# Nanobody substitutions at a helical surface of a ribbon-helix-helix protein

The starting design was a 119-residue nanobody (VHH) that set all three CDR loops against a mostly helical surface of its target, a ribbon-helix-helix domain-containing protein from Alphaproteobacteria. All complexes were modeled, so the structures and outcomes are predictions rather than measurements.

Target sequence: MTYLHTSTLAPDHLHGGSPRPNPASTGRRLKRNVCVGNRRTTIVLEAYVWDCIDSMLSRENVTLDAFCNMVETARRHSSMASSARLVVLAYFRLL

Starting design: QVQLVESGGGLVQPGGSLRLSCAASGSGSFIFEMGWYRQAPGEQRESVASMNFFFTTHYADSVKGRFTISRDNAKNTVALQMNSLKPEDTAVYYCHALAFYLGRPKDYWGQGTQVTVSS

Modelled complex:
Amino acid sequence: MTYLHTSTLAPDHLHGGSPRPNPASTGRRLKRNVCVGNRRTTIVLEAYVWDCIDSMLSRENVTLDAFCNMVETARRHSSMASSARLVVLAYFRLL
Amino acid sequence: QVQLVESGGGLVQPGGSLRLSCAASGSGSFIFEMGWYRQAPGEQRESVASMNFFFTTHYADSVKGRFTISRDNAKNTVALQMNSLKPEDTAVYYCHALAFYLGRPKDYWGQGTQVTVSS
């Protein structure tokens, strides 16, 4: 009768520990459709990478489509997503 | 790998002009930024001018209004037009590139070209 009281401590107590940021929300992958040349394509990147790209494009006054065309022209064997990630990392490294 | 070759240095009188050129060659590389550094005897190497992936330029304060950087992406070349040269511009000038090789950013340097401004 009362012993079920003590054996039911398992559920819903995880938030009793120290609060942690939820890194999954910043690492969530998001897609955006872009035009590269005359073709439409989809780029999938983490939300925090998109935030960095948006910041970079705002500072440079460049549209996402224009940026992606620059990346397409410059990339070799790497994907659009991988190449875009490297450009934004290099951009903020050099500030 | 990227190889950078400078040209166009030399001896010039104060107030004169020179144009430096740098050609980038190599395979498997994606060049994000090109620019110029210089080093006078007994000094540390310093940035002179650069142009990033978006053609945005940066100049050292000491050269603003006198030097102009330009870039030809089709040929992967960068040039530095140096006008109104002063004795304090005397240095070895190095071409620099930041490029991605095998997905990693890497700095590349030319061999240097001497610029001497003297009466």
């Amino acid at each position: 009768m009362t012993y079920l009281h003590t054996s039911t401590l398992a559920p819903d107590h995880l938030h009793g520990g120290s609060p942690r940021p939820n890194p999954a929300s910043t690492g969530r992958r998001l897609k955006r459709n872009v035009c590269v040349g005359n073709r439409r394509t989809t780029i999938v990147l983490e939300a925090y990478v998109w935030d960095c790209i948006d910041s970079m494009l705002s500072r440079e006054n460049v549209t996402l489509d224009a940026f992606c065309n620059m990346v397409e022209t410059a990339r070799r064997h790497s994907s659009m997503a991988s190449s875009a990630r490297l450009v934004v990392l290099a951009y903020f490294r050099l500030l | 790998q990227v190889q950078l070759v400078e040209s166009g240095g030399g001896l010039v009188q104060p107030g004169g002009s020179l144009r430096l050129s740098c050609a980038a060659s190599g395979s498997g590389s994606f060049i994000f930024e090109m620019g110029w550094y210089r080093q006078a005897p007994g000094e540390q190497r310093e940035s002179v001018a650069s142009m990033n992936f978006f053609f945005t330029t940066h100049y050292a304060d000491s050269v603003k209004g006198r030097f102009t950087i330009s870039r030809d992406n089709a040929k992967n070349t960068v040039a530095l037009q140096m006008n109104s040269l002063k004795p304090e511009d005397t240095a070895v000038y190095y071409c620099h590139a930041l490029a991605f090789y095998l997905g990693r950013p890497k700095d590349y340097w030319g061999q240097g070209t001497q610029v001497t401004v003297s009466s």

Numbering is sequential along each chain and follows no antibody scheme. Binder Phe30 and Phe32 in CDR1 lay around target Val87. In CDR2, Phe53 and Phe54 covered target Phe67 and Met70, while Thr56 hydrogen-bonded to target Glu60. In CDR3, Leu98 met target Leu94, and Phe100 met target Leu86 and Ala90. Every substitution was in the binder, and each variant was compared with the baseline, the best design up to that point.

## Contacts with the target helices

The variant carrying p.Phe32Arg and p.Thr56Ser ranked worse than the starting design. Binder Phe32 had rested against target Val87, Ala90, Tyr91 and Leu94, a largely nonpolar patch probably ill suited to a charged arginine. The variant could not be placed reliably, leaving the fate of the Thr56 hydrogen bond unknown, and the two effects were not separated.

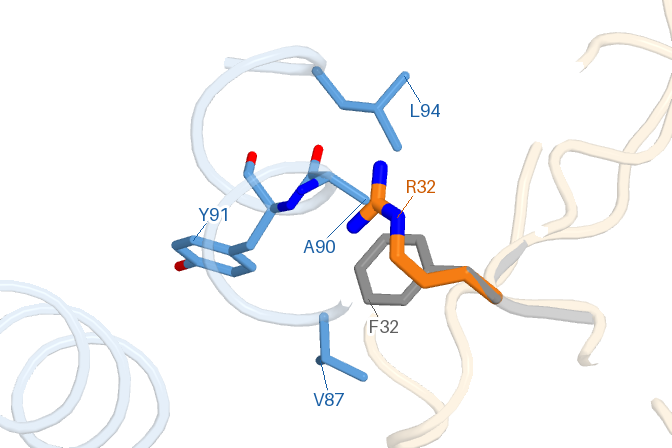
The p.Phe32Arg substitution laid onto the earlier pose, with the old side chain gray, the new one orange, and target Val87, Ala90, Tyr91 and Leu94 blue. Each close-up shows one of several predicted models, with close polar atoms joined by dashes; only those that persist from model to model count as bonds in the text.

Combining p.Phe32Leu with p.Phe54Asn decreased predicted affinity sharply, and no dependable binding arrangement emerged. Leucine kept position 32 nonpolar, whereas asparagine put a small polar group in place of a ring that had contacted target Met56, Glu60, Val62, Phe67, Met70 and Tyr91. Chemically, the second change was the likelier cause.

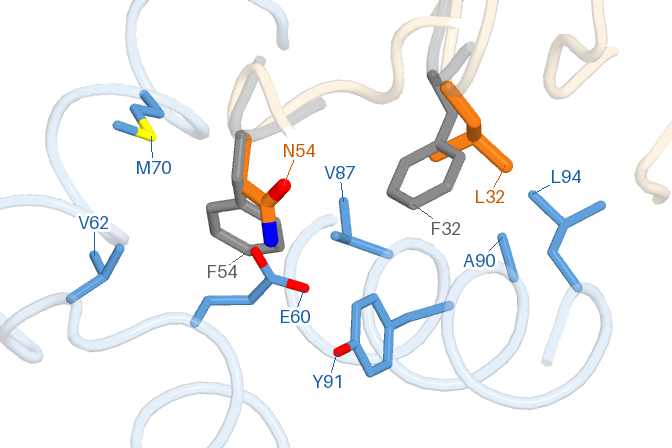
The p.Phe54Asn and p.Phe32Leu substitutions on the earlier pose, with target Glu60, Val62, Met70, Val87, Ala90, Tyr91 and Leu94.

On its own, p.Asp107Glu scored below the baseline. Binder Asp107 in CDR3 had only grazed target Arg93, and glutamate kept its charge while adding one methylene group. Even so, the variant's placement became uncertain, which so faint a contact did not explain.

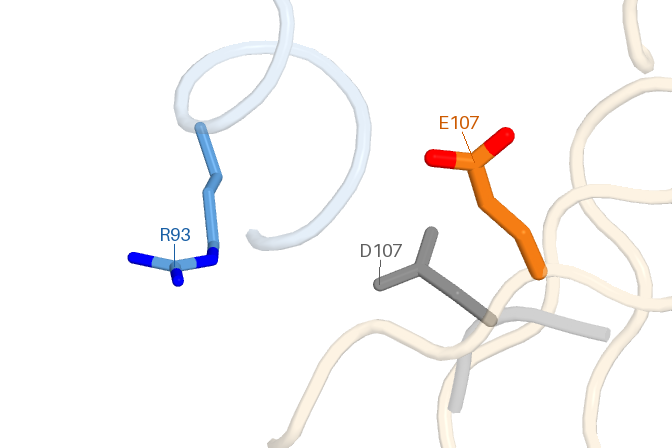
The p.Asp107Glu substitution beside target Arg93.

With p.Ser29Leu and p.Phe32Leu, both in CDR1, predicted affinity increased, and the pair entered the baseline. Ser29 had brushed target Arg76, and Leu29 lightly touched target Ala74 as well. Leu32 retained target Val87 and Ala90 but gave up Tyr91 and Leu94, while binder Asn52 gained a hydrogen bond to target Glu60. Neither substitution could be credited alone, but the tolerance of Leu32 pointed to p.Phe54Asn as the source of the earlier sharp loss.

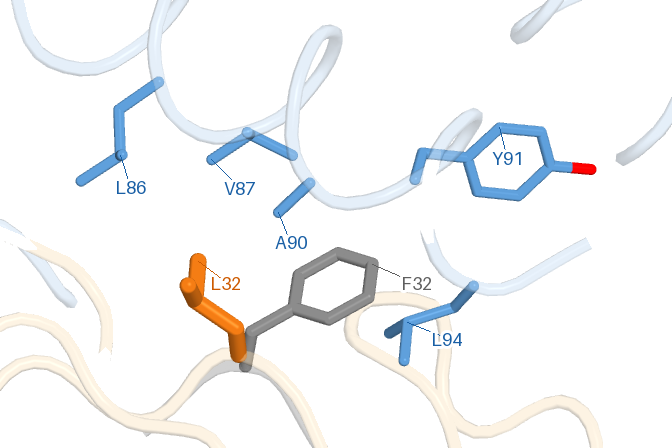
The p.Phe32Leu substitution with target Leu86, Val87, Ala90, Tyr91 and Leu94.

## CDR2 and the surface around target Met70

Together, p.Phe54Asn and p.Leu98Glu ranked far worse than the new baseline, without a credible pose. Binder Phe54 had filled its broad site, now including target Leu57, and Leu98 had leaned on target Leu94. Both substitutions brought polar groups to nonpolar surfaces, where shedding water would probably be costly.

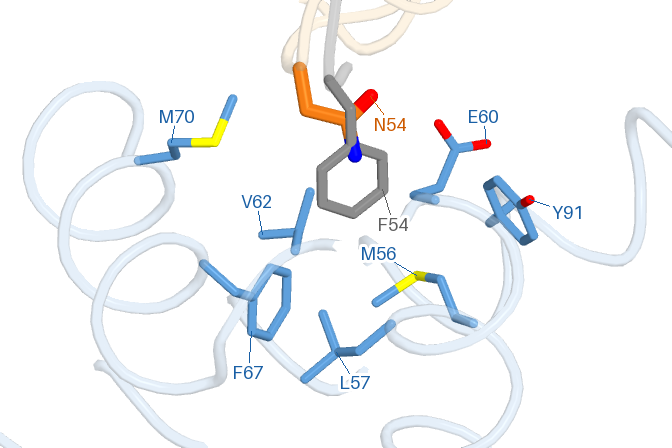
The p.Phe54Asn substitution on the earlier pose, among target Met56, Leu57, Glu60, Val62, Phe67, Met70 and Tyr91.

The p.Phe55Val variant scored about level with the baseline and was not retained. Binder Phe55 had touched target Met70, whereas valine made no consistent contact. This ring therefore appeared to contribute little.

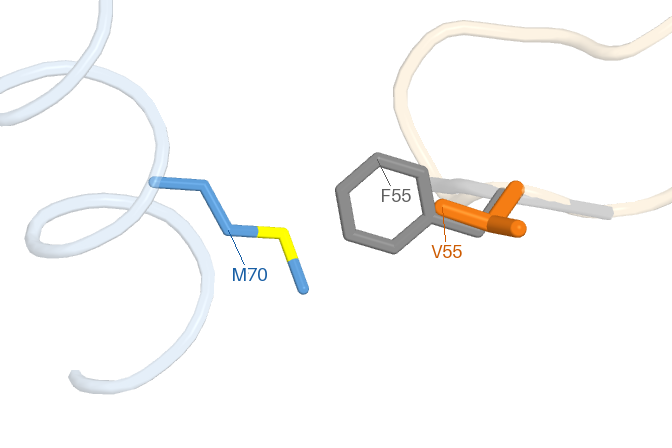
The p.Phe55Val substitution near target Met70.

Predicted affinity for p.Phe54Thr decreased steeply, and the complex could not be modeled with confidence. This single substitution isolated the importance of binder Phe54. Threonine, short and partly polar, presumably could not span the surface that the ring had covered between target Met56, Phe67 and Tyr91.

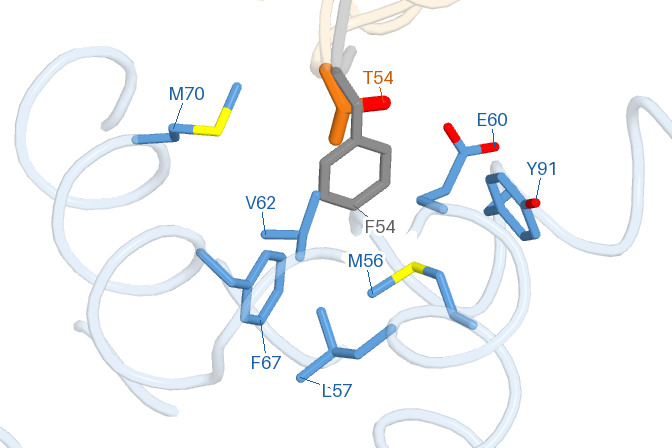
The p.Phe54Thr substitution on the earlier pose, with target Met56, Leu57, Glu60, Val62, Phe67, Met70 and Tyr91.

A variant with p.Phe53Pro and p.Asp107Glu scored far below the baseline and had no well-defined pose. Binder Phe53 had nestled against target Phe67, Met70, Val71, Ala74 and Val87, and in this baseline Asp107 formed a salt bridge with target Arg93. Proline removed the ring and may have distorted CDR2, but p.Asp107Glu had been unfavorable alone, so both could have contributed.

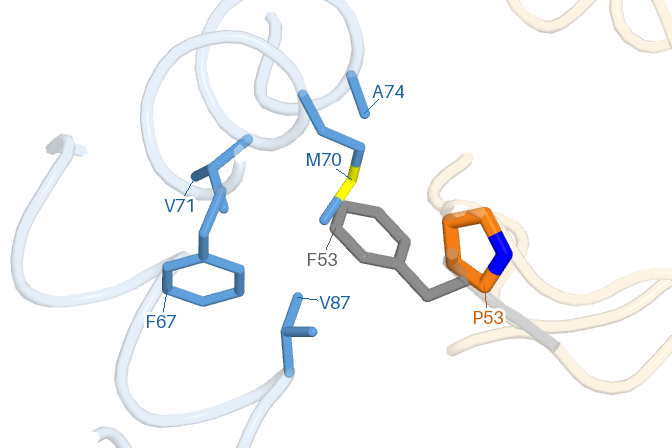
The p.Phe53Pro substitution with target Phe67, Met70, Val71, Ala74 and Val87.

## The target helix from Leu86 to Leu94

Pairing p.Leu32Asp with p.Phe55Tyr gave a variant that ranked worse. Neither new side chain held a stable contact, where Leu32 had met target Val87 and Ala90 and Phe55 had met target Met70. The nanobody shifted, losing the bond from Asn52 to target Glu60 and gaining a backbone hydrogen bond between its own framework Ala74 and target Arg76. Because position 55 had tolerated valine, the charge at 32 was the more plausible cause.

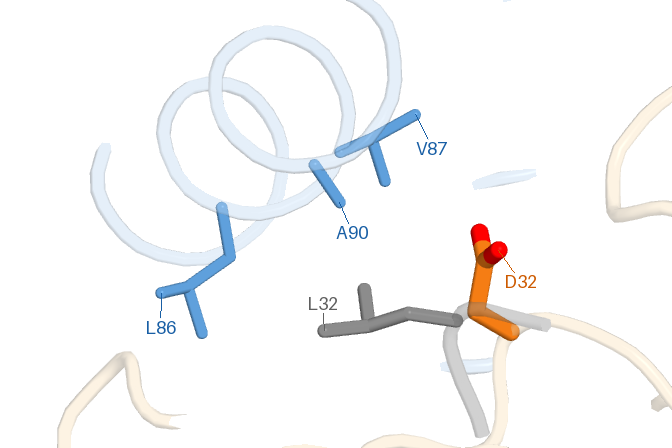
The p.Leu32Asp substitution facing target Leu86, Val87 and Ala90.

The combination of p.Glu33Asn, p.His58Lys and p.Leu98Phe scored above the baseline, and all three were carried forward. Asn33 in CDR1 kept the contact with target Leu94. Lys58 in CDR2 hydrogen-bonded to that residue's backbone, where histidine had made no lasting contact. Phe98 reached beyond target Leu94 to Ala90 and Arg93, and binder Leu32 added target Leu86. Fuller coverage of this helix may have helped, although no substitution was tested separately.

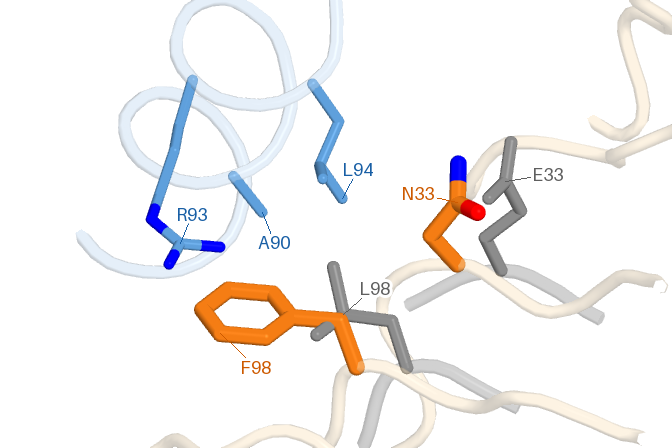
The p.Leu98Phe and p.Glu33Asn substitutions with target Ala90, Arg93 and Leu94.

## Aromatic and polar contacts of CDR2 and CDR3

Introducing p.Phe53Asp with p.Asp107Asn greatly decreased predicted affinity and left the binding geometry unresolved. The first put a carboxylate where the ring had met nonpolar target residues such as Phe67 and Val71. The second removed the charge that had paired with target Arg93. Either could have been damaging.

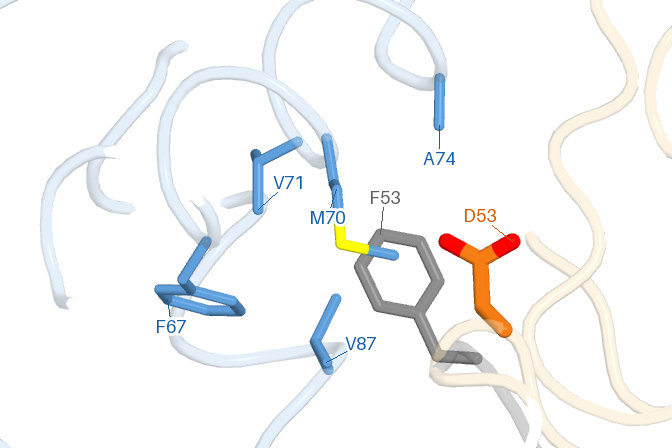
The p.Phe53Asp substitution on the earlier pose, beside target Phe67, Met70, Val71, Ala74 and Val87.

The p.Thr56Ser variant ranked about the same as the baseline, which kept threonine. Serine preserved the hydrogen bond to target Glu60, suggesting that the methyl group was dispensable. This also implicated arginine in the earlier loss with p.Phe32Arg and p.Thr56Ser.

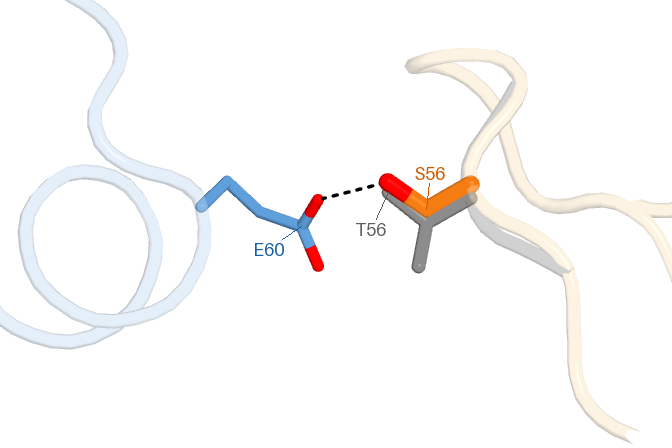
The p.Thr56Ser substitution next to target Glu60.

With p.Phe98Trp, the design scored far below the baseline. Tryptophan still contacted target Ala90, Arg93 and Leu94. Elsewhere, however, binder Phe30 lost target Ser83, Phe54 lost target Leu57, and Lys58 lost its hydrogen bond. The bulkier ring may have disturbed the seating of the other loops, though these changes only partly explained so large a drop.

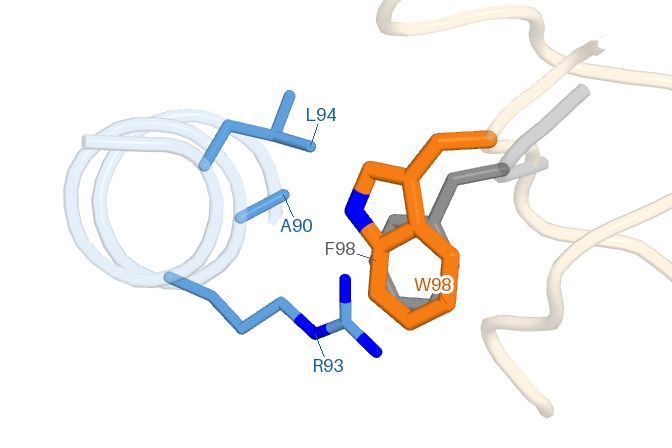
The p.Phe98Trp substitution against target Ala90, Arg93 and Leu94.

The CDR3 variant p.Pro105Leu ranked better and became the baseline. Both side chains lay against target Leu86, so the contacts offered no clear explanation; leucine may have fitted more closely or relaxed the loop. The bond from binder Lys58 to the target Leu94 backbone disappeared here too, suggesting that it was not essential.

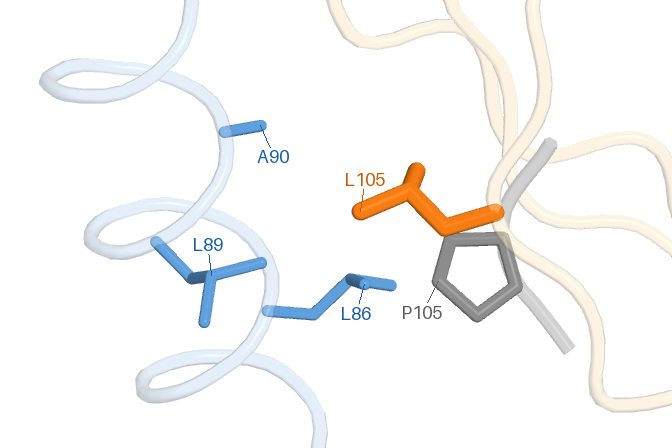
The p.Pro105Leu substitution with target Leu86, Leu89 and Ala90.

Applied to this baseline, p.Phe54Thr again ranked far worse. Threonine touched and hydrogen-bonded to target Glu60 but reached none of the ring's other partners. The nanobody moved, with its Phe30 leaving target Ala74 and Leu86 for Phe67, Met70 and Val71, and its Leu32 also losing target Leu86. The new hydrogen bond apparently could not replace broad nonpolar packing.

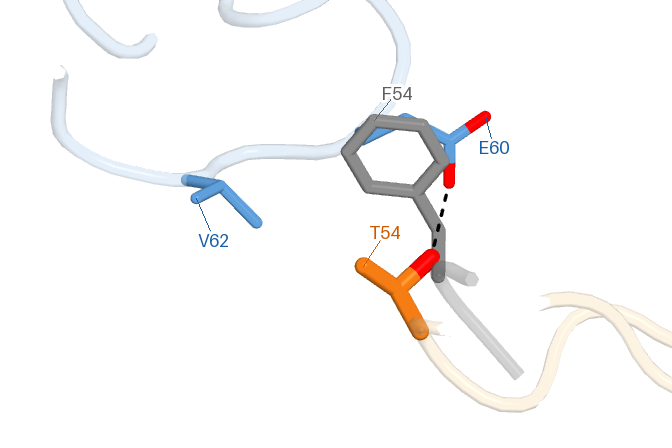
The p.Phe54Thr substitution near target Glu60 and Val62, with the old binder laid onto the new pose.

For the variant combining p.Asn33Asp, p.Phe53Ile and p.Phe98Pro, predicted affinity decreased markedly. Asp33 kept only a marginal contact with target Leu94, Ile53 merely skimmed target Met70, Ala74 and Val87, and Pro98 retained target Leu94 alone. In the altered pose, binder Phe100 gained target Ala90 and Leu105 gained target Arg93, but Phe30 and Leu32 lost target Leu86, and Phe54 lost target Leu57. Removing two rings probably left the interface underfilled, although the added charge may also have mattered.

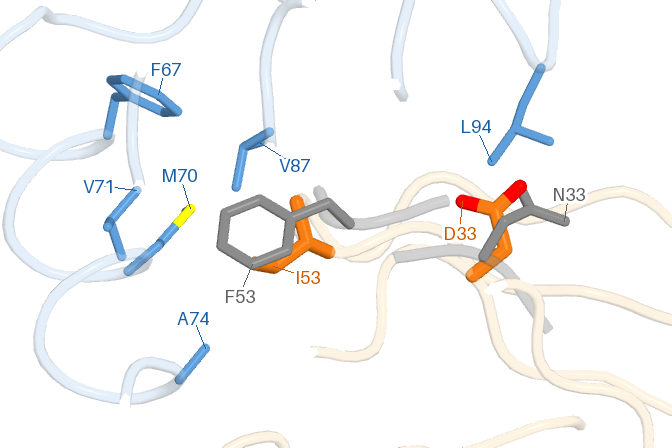
The p.Phe53Ile and p.Asn33Asp substitutions with target Phe67, Met70, Val71, Ala74, Val87 and Leu94.

## The interface as a whole

The best design carried p.Ser29Leu, p.Phe32Leu, p.Glu33Asn, p.His58Lys, p.Leu98Phe and p.Pro105Leu. It ranked far better than the starting design, and its interface was predicted with confidence.

Final design: QVQLVESGGGLVQPGGSLRLSCAASGSGLFILNMGWYRQAPGEQRESVASMNFFFTTKYADSVKGRFTISRDNAKNTVALQMNSLKPEDTAVYYCHAFAFYLGRLKDYWGQGTQVTVSS

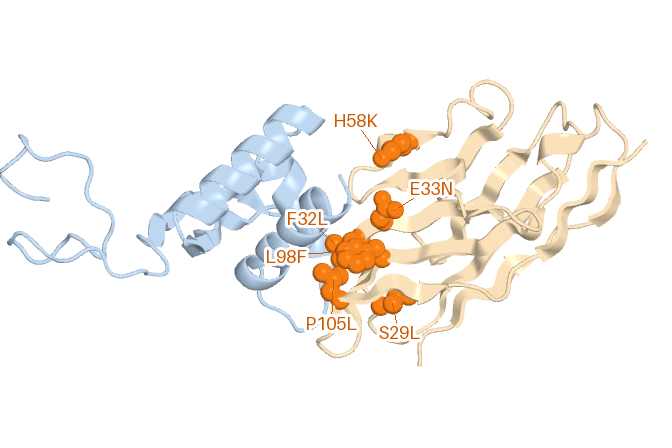
The whole final complex, with the target pale blue, the binder pale orange and the side chains that differ from the start as orange spheres.

The predictions favored a mainly nonpolar binder surface centered on Phe53 and Phe54, which covered the region around target Phe67 and Met70. The evidence was strongest for Phe54, since Phe53 was never changed alone. Along the target helix from Leu86 to Leu94, the preferred design placed leucines at binder positions 32 and 105 and phenylalanine at 98, supported by the unvaried Phe30 and Phe100. Its polar contacts came from binder Asn52 and a hydroxyl at 56, whether threonine or serine, facing target Glu60. Aspartate was preferred at binder position 107, while 55 tolerated a smaller side chain.

The predictions argued against charge at binder position 32, small or polar replacements at 53 and 54, and enlarging 98 to tryptophan. They favored hydrophobic side chains sized to each site over added bulk alone.